Interviewer: This site on the catalytic domain of a resolvase/invertase-type recombinase from Eubacteriales combines a greasy helix, a strand with backbone groups to satisfy, and acidic side chains nearby. How does a 74-residue minibinder accommodate all three?

The target sequence: MRRKGRNKKPLMTNPTRCIVILSLDEQHNEIKAEEAENRQLNRIREFTKQNNLIPVAIVRRGIMGRVVYNRYFSGAIECMRQGKAEVVVCVNMDTIYYGIADAYYRVGLIKEAGFRIFTVDEKEPMMHLYMPPKKGVFTDED

The starting binder: MKVKTSFRRTWIKEDGSTEKVTLIFDFYVDEDGKEHLLSLKVRDDDGKEYKAKPIYDENGKPFPYIQIEPPEEQ

Here is the predicted structure of the unmutated complex.
């Protein structure tokens, strides 16, 4: 019997500073928004301990709208450009964007600036571009 | 309200080579502020445009890639 729980490799091998982003799509009640963000933070605390990640800042959205959230998101990117962190952490992709175009935009801002994003649910969402081969490359033995 | 937006992304191909491309999203935003995709195109550095679509998981969320439609042989 192999030892349980020793098969996972941490996402980072060395202590790495991260900015945590807590957010929900829609909340109209500040108390419920805070409770939901605290649940995200609890999950992120476990995740960061397991992956050599050190939270150095936490961004809470609460019930703020998209415009204000964009300002805080841009601030997190700038913080990383200043050398204060190297990674963004959130609970899942749903907490960081308003739709598919926004998701690729925000992940792109992080990645094109030379930083990484990790989530508890997707680990490292790559959001790759893929061009499948033309028909006739696949065979039945595949 | 219909919206068209575009921005640059790095395409990492299967052989490990990279190419900067432009993603071009056409979508509408509903009264709740959510995006609804109408079309997605990818434009390469030569200016050629390809149709594309996001690959969604079983829960309807974007999976980790956009599938670019292979070009015609023209």
């Amino acid at each position: 019997m192999r030892r349980k729980g020793r098969n996972k490799k941490p996402l980072m091998t060395n202590p790495t500073r991260c900015i945590v982003i807590l957010s929900l799509d829609e909340q109209h009640n500040e108390i419920k928004a805070e409770e939901a963000e605290n649940r995200q933070l609890n999950r992120i605390r476990e995740f960061t301990k397991q992956n050599n990640l050190i939270p150095v800042a936490i961004v809470r959205r609460g019930i703020m709208g998209r415009v204000v959230y964009n300002r805080y998101f841009s601030g997190a990117i700038e913080c990383m450009r200043q050398g204060k962190a190297e990674v963004v952490v959130c609970v899942n992709m749903d907490t960081i964007y308003y739709g598919i175009a926004d998701a690729y935009y925000r992940v792109g801002l992080i990645k094109e600036a030379g930083f990484r994003i990790f989530t508890v649910d997707e680990k490292e969402p790559m959001m790759h571009l893929y061009m499948p081969p033309k028909k006739g490359v696949f065979t039945d033995e595949d | 309200m219909k919206v068209k937006t575009s921005f640059r992304r790095t395409w990492i191909k299967e052989d490990g080579s990279t190419e900067k491309v432009t993603l071009i999203f056409d979508f509408y935003v509903d009264e709740d502020g959510k995006e609804h995709l109408l079309s997605l195109k990818v434009r390469d550095d030569d200016g050629k445009e390809y149709k594309a679509k996001p690959i969604y998981d079983e829960n309807g969320k974007p999976f980790p890639y956009i599938q670019i439609e292979p070009p015609e042989e023209q």

Designer: Initially, the binder's Phe7, Leu23, Phe25 and Phe27 cover the helix around the target's Ala101 and Tyr104, while its Ile66 and Ile68 pair with the target strand from His128 to Tyr130. All structures and binding effects here come from computed models of the complex, not from measurement. Each design is compared with the baseline, the best one so far.

Interviewer: What does F63L do, in a binder loop?

Designer: It is predicted to bind more weakly. Phe63 only grazes the target's Tyr104 and Met127, and the leucine version has no reliable pose, so the contacts don't explain the loss.

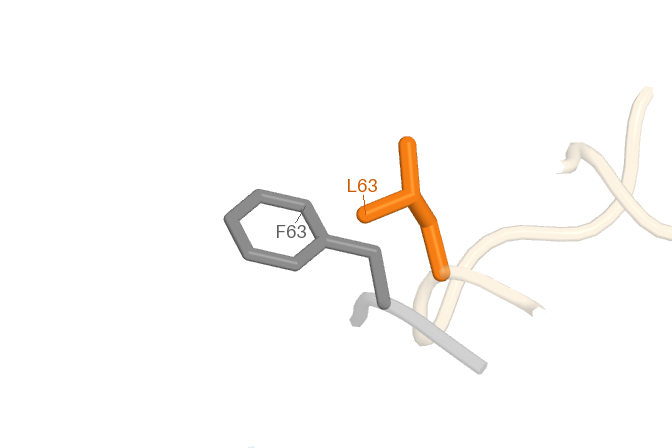
F63L, with no target residue near enough to draw; close-ups show old side chains in gray, new ones in orange and target residues in blue. These views use one predicted model apiece and draw its polar contacts as dashes; the description keeps to bonds found in a majority of the models.

Interviewer: And K20R with E35K?

Designer: Predicted binding is weaker. The binder's Lys20 forms a salt bridge with the target's Glu112. Its Glu35 forms one with the target's Arg66 and hydrogen-bonds to the backbone from Ile100 to Asp102. Arginine preserves a charge while lysine reverses one, making E35K the likelier culprit, but the two aren't separated and the new pose is uncertain.

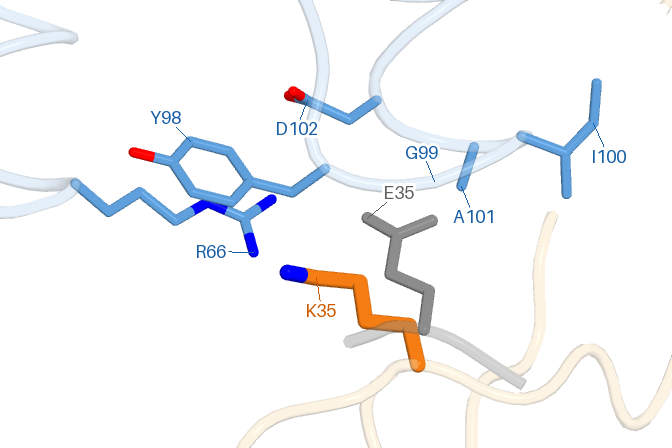
E35K laid onto the earlier pose, with the target's Arg66 and Tyr98 through Asp102.

Interviewer: How about F25R and Q67W?

Designer: That is a far poorer predicted binder, with no dependable placement. In the baseline, Phe25 rests on the target's Ile100 and Ala101, and Gln67 on its Pro132. Putting a charge against that nonpolar helix surface is probably costly, though the bulky tryptophan may contribute.

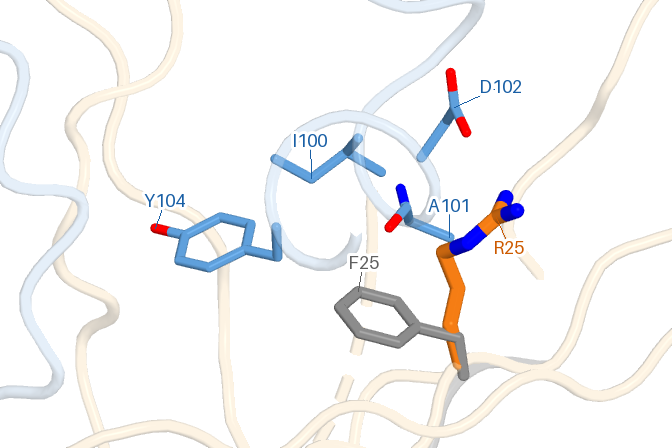
F25R laid onto the earlier pose, near the target's Ile100, Ala101, Asp102 and Tyr104.

Interviewer: What happens with K61M, F63H and Q67M?

Designer: The design is predicted to bind more weakly. The binder's Lys61 has no consistent partner, Phe63 is marginal, and Gln67 lies against the target's Pro132. Without a trustworthy new pose, I can't assign the loss.

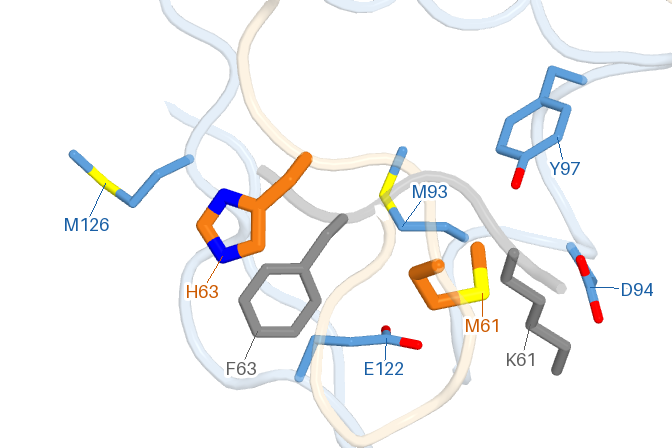
F63H and K61M, with the target's Met93, Asp94, Tyr97, Glu122 and Met126.

Interviewer: What about F63Q with E69A?

Designer: Predicted binding is weaker, and the complex is unresolved. The binder trades a lightly engaged ring for a polar amide and loses Glu69, which has no lasting target contact. Those sparse contacts offer no explanation.

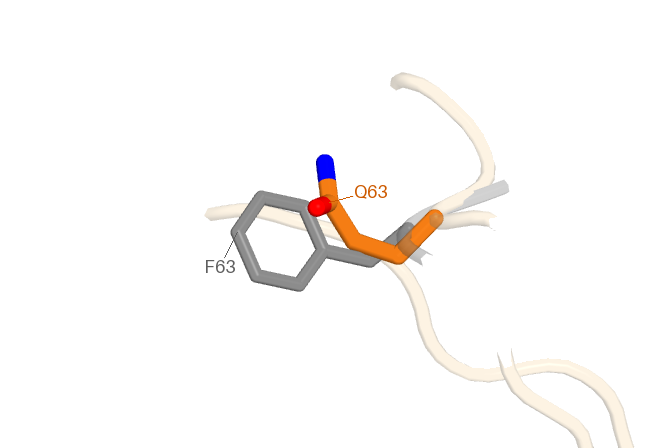
F63Q, with no target residue close enough to show.

Interviewer: And F25N, in the binder's second strand?

Designer: It is predicted to bind far more weakly, with no credible pose. This single mutation isolates Phe25. Asparagine is small and polar, so it presumably cannot replace the ring's cover over the target's Ile100 and Ala101. That fits the arginine result too.

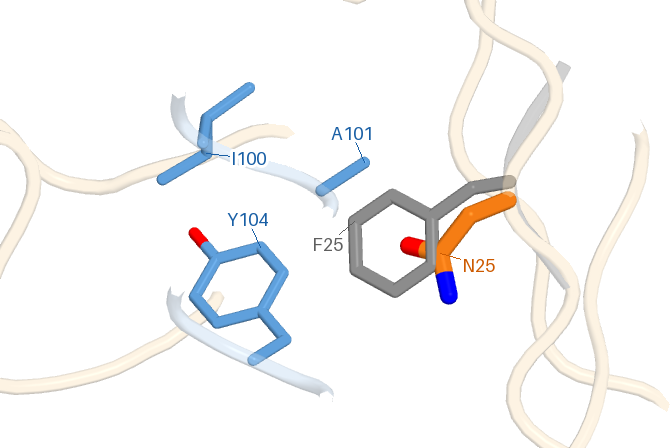
F25N beside the target's Ile100, Ala101 and Tyr104.

Interviewer: How do F7V and I66V fare?

Designer: They make a poorer predicted binder. The binder's Phe7 sits against the target's Tyr104 and Tyr105, and its Ile66 against Tyr104 and Leu129. Valine shortens both and may leave gaps, although the new arrangement is uncertain and either could be responsible.

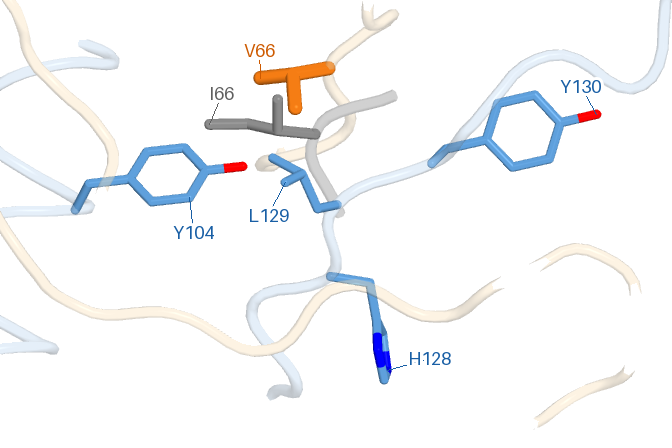
I66V with the target's Tyr104, His128, Leu129 and Tyr130.

Interviewer: What does the loop mutation Y56K do?

Designer: Predicted binding is weaker. The binder's Tyr56 makes no persistent contact with the target, and the lysine version can't be placed reliably. The ring might support the binder's own loop, but that is a guess.

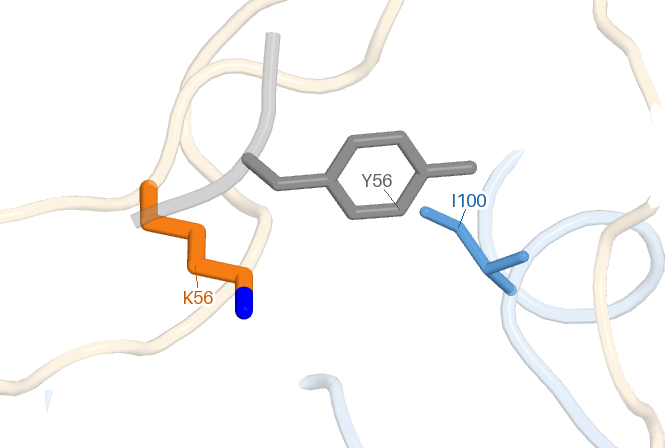
Y56K near the target's Ile100.

Interviewer: And G33L, in the third strand?

Designer: It is predicted to bind more weakly, without a settled pose. The binder's Gly33 just brushes the target's Arg66 and Tyr98. Leucine could crowd that spot, or disfavor a backbone shape that glycine allows.

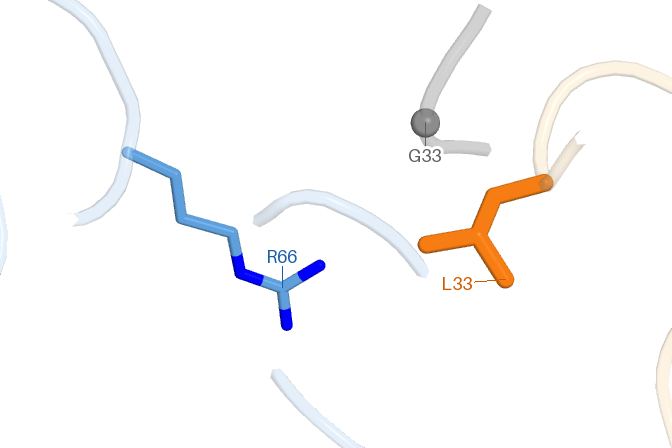
G33L laid onto the earlier pose, beside the target's Arg66.

Interviewer: What about R8H with Q67N?

Designer: This is a poorer predicted binder. The binder's Arg8 skims the target's Glu112, and Gln67 meets its Pro132. Both replacements have less reach, and histidine is mostly uncharged, but the pose is too doubtful to show what matters.

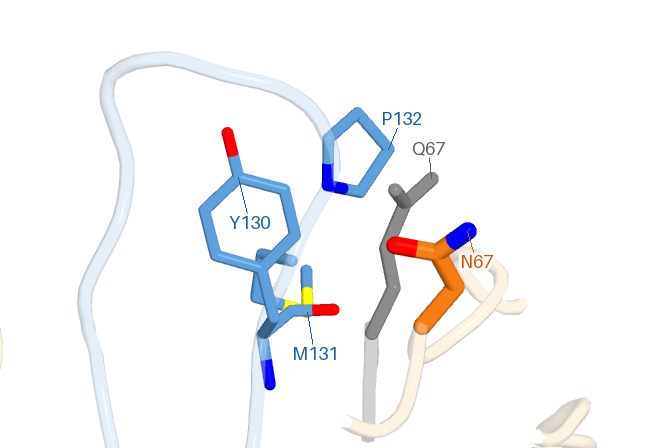
Q67N with the target's Tyr130, Met131 and Pro132.

Interviewer: What does W11F do, in the first strand?

Designer: Predicted binding is far stronger, and this becomes the baseline. Trp11 hydrogen-bonds to the backbone of the target's Leu129 and touches Leu129 and Met131. Phenylalanine gives up that bond and nestles against the target's Tyr104, Met127, His128 and Leu129 as the whole pose shifts.

The binder's Phe7 now reaches the target's Ala101, and its Arg9 engages Tyr105 through packing and a backbone hydrogen bond. Meanwhile, binder residues Leu23, Phe25 and Glu35 lose their packing with the target's Leu129, Ile100 and Tyr98, respectively. I infer that the smaller ring lets the binder seat better between helix and strand.

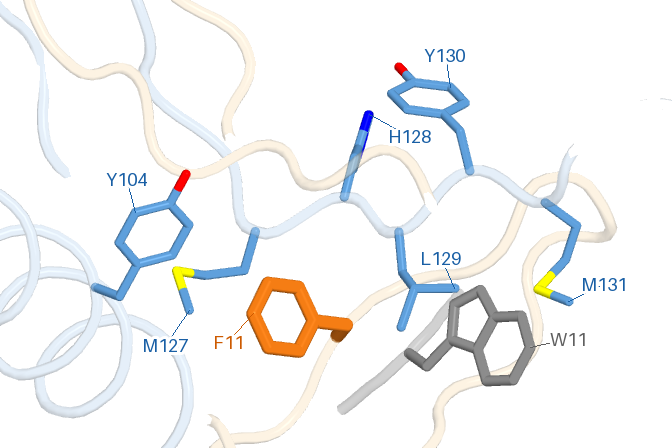
W11F with the target's Tyr104 and Met127 through Met131.

Interviewer: How do T18K, K61R and F63L fare together?

Designer: The design is predicted to bind far more tightly, and all three carry forward. Binder Lys61 hardly reaches the target's Asp94 and Glu122, whereas Arg61 forms salt bridges with Asp94, Asp121 and Glu122 and lies along Asn92, Met93 and Asp94. Arginine's broad charged group suits such an acidic cluster.

The binder's Leu63 exchanges phenylalanine's glancing contacts for a backbone hydrogen bond with the target's Met126, while position 18 stays unengaged. Arg61 is an appealing explanation, but it isn't isolated. F63L alone weakened predicted binding in the starting design, so its effect may depend on the pose or its companions.

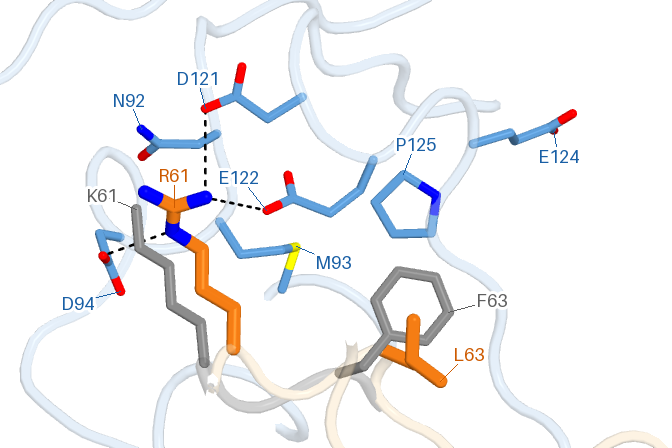
K61R and F63L, with target residues including Asn92, Asp94, Asp121 and Glu122.

Interviewer: And F7L with P70R?

Designer: Predicted binding is far weaker. Binder Leu7 keeps the target's Ala101 and Tyr105 but loses Tyr104. Arg70 still touches the target's Pro132, but brings its positive charge close to Lys134. Lost aromatic packing and repulsion could both hurt. The binder's Tyr56 and Arg61 also lose some packing, and new contacts at Leu63 and Pro64 evidently don't compensate.

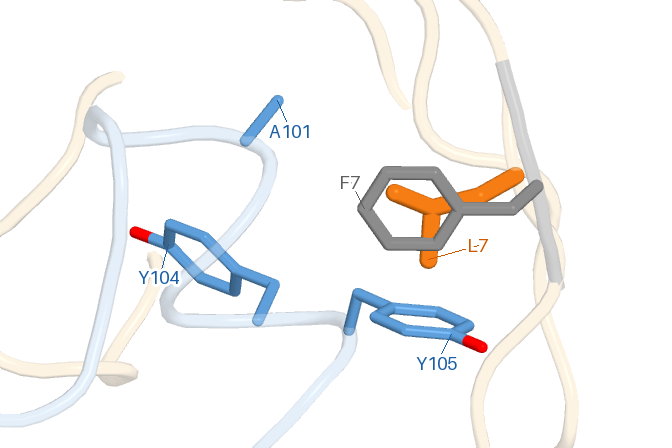
F7L with the target's Ala101, Tyr104 and Tyr105.

Interviewer: What about E14M, E35Q and L63P?

Designer: That is a much poorer predicted binder. Binder Met14 meets the target's Tyr130 as glutamate did, and position 35 is by now peripheral with either residue. Pro63 loses the backbone bond to the target's Met126, and binder Arg61 slips off Met93, though Ile66 gains the target's Leu129. Proline is rigid and lacks a backbone NH, so I suspect it distorts the loop, but it isn't tested alone.

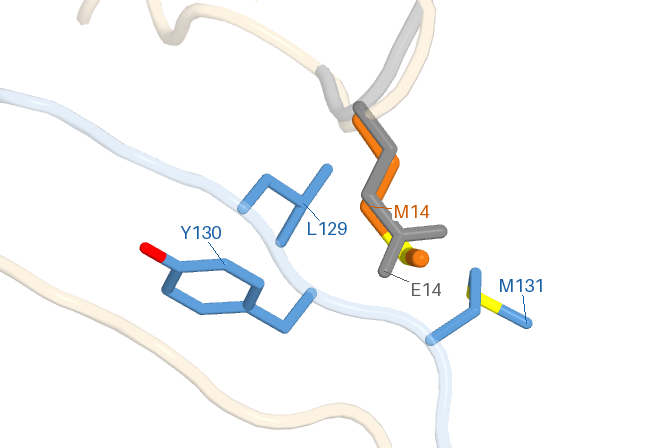
E14M beside the target's Leu129, Tyr130 and Met131.

Interviewer: What happens with F7R and F11P?

Designer: The design is predicted to bind far more weakly. Binder Arg7 holds none of phenylalanine's helix contacts, and Pro11 retains only the target's Tyr104. The pose moves, pulling binder Arg9 off the target's Tyr105, Gly108 and Leu109, while binder Ile12 and Phe25 pick up contacts. Removing both rings probably strips the hydrophobic center, and proline may also disrupt the strand.

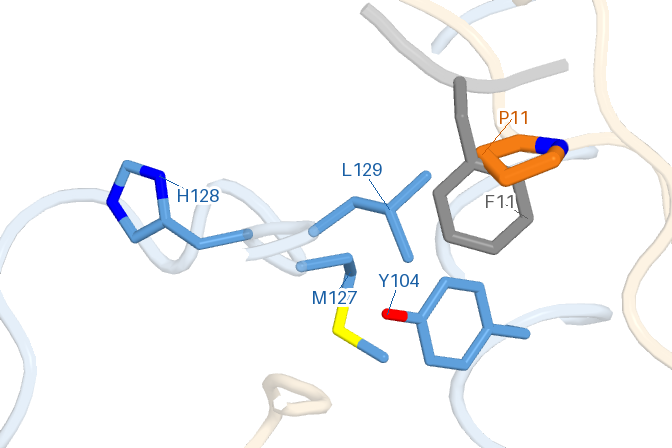
F11P with the target's Tyr104, Met127, His128 and Leu129.

Interviewer: And D57S with Y65Q?

Designer: Predicted binding is stronger, so both join the baseline. The binder's Asp57 sits near the target's like-charged Glu122, and neutral serine plausibly relieves that repulsion. Binder Gln65 gives up tyrosine's packing on the target's Met126, but keeps His128, Tyr130 and a hydrogen bond from its backbone to Tyr104. The gain belongs to the pair.

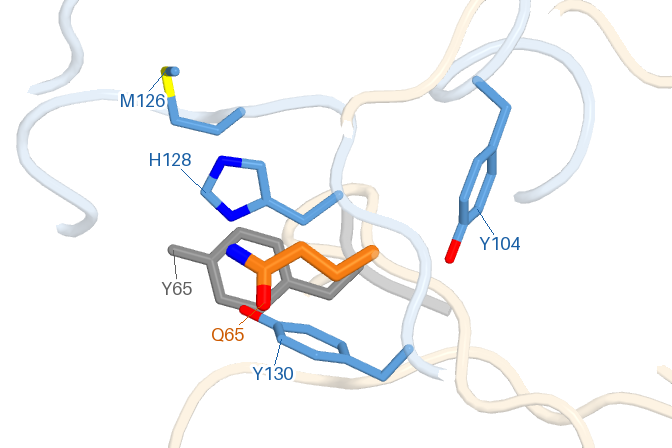
Y65Q with the target's Tyr104, Met126, His128 and Tyr130.

Interviewer: What does I66M do, in the fifth strand?

Designer: Predicted binding is about the same, so the baseline keeps isoleucine. Binder Met66 preserves the backbone bonds to the target's His128 and Tyr130 and swaps packing on Tyr104 for Leu129, while binder Pro64 gains the target's Ala103. It looks like an even hydrophobic trade.

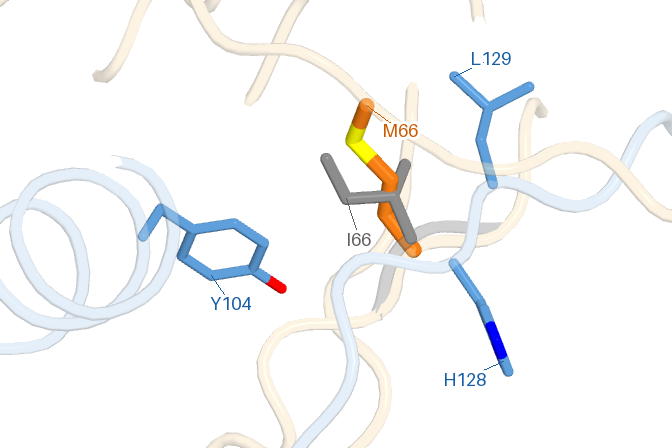
I66M with the target's Tyr104, His128 and Leu129.

Interviewer: Which design is best overall?

Designer: The one carrying W11F, T18K, D57S, K61R, F63L and Y65Q. It is predicted to bind far more tightly than the start, with a confidently modelled interface.

Its sequence: MKVKTSFRRTFIKEDGSKEKVTLIFDFYVDEDGKEHLLSLKVRDDDGKEYKAKPIYSENGRPLPQIQIEPPEEQ

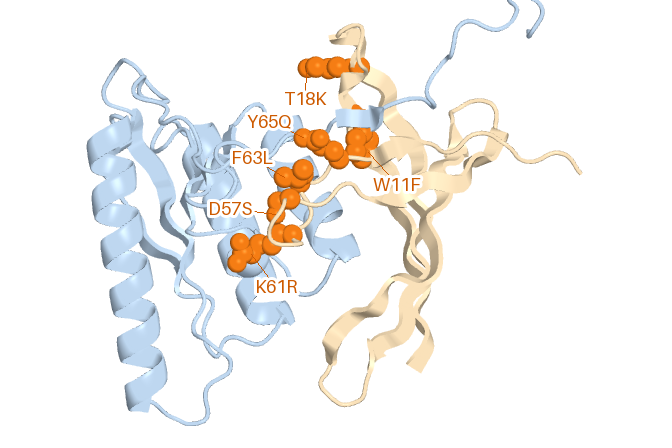
The final complex, with the target in pale blue, the binder in pale orange and mutated side chains as orange spheres.

Interviewer: So what does this target want from a binder?

Designer: The predictions favor hydrophobic cover over the target's Ala101, Tyr104 and Tyr105, supplied by phenylalanines at binder positions 7 and 25. At position 11 they favor phenylalanine over tryptophan, bridging the helix and the target's Met127 to Leu129. Binder Arg9 and Thr10 add polar contacts with the target's Glu112.

Along the target's Met126 to Tyr130, they favor backbone pairing from binder positions 12, 63, 66 and 68, with either isoleucine or methionine at 66. Facing the target's Asp94, Asp121 and Glu122, they favor arginine at binder position 61 and a neutral residue at 57, though both arrive with other mutations.

The clearest thing to avoid is a polar residue at binder position 25. On evidence from combined mutations, the predictions also disfavor losing the ring at 7, proline at 11 or 63, and positive charge beside the target's Lys134.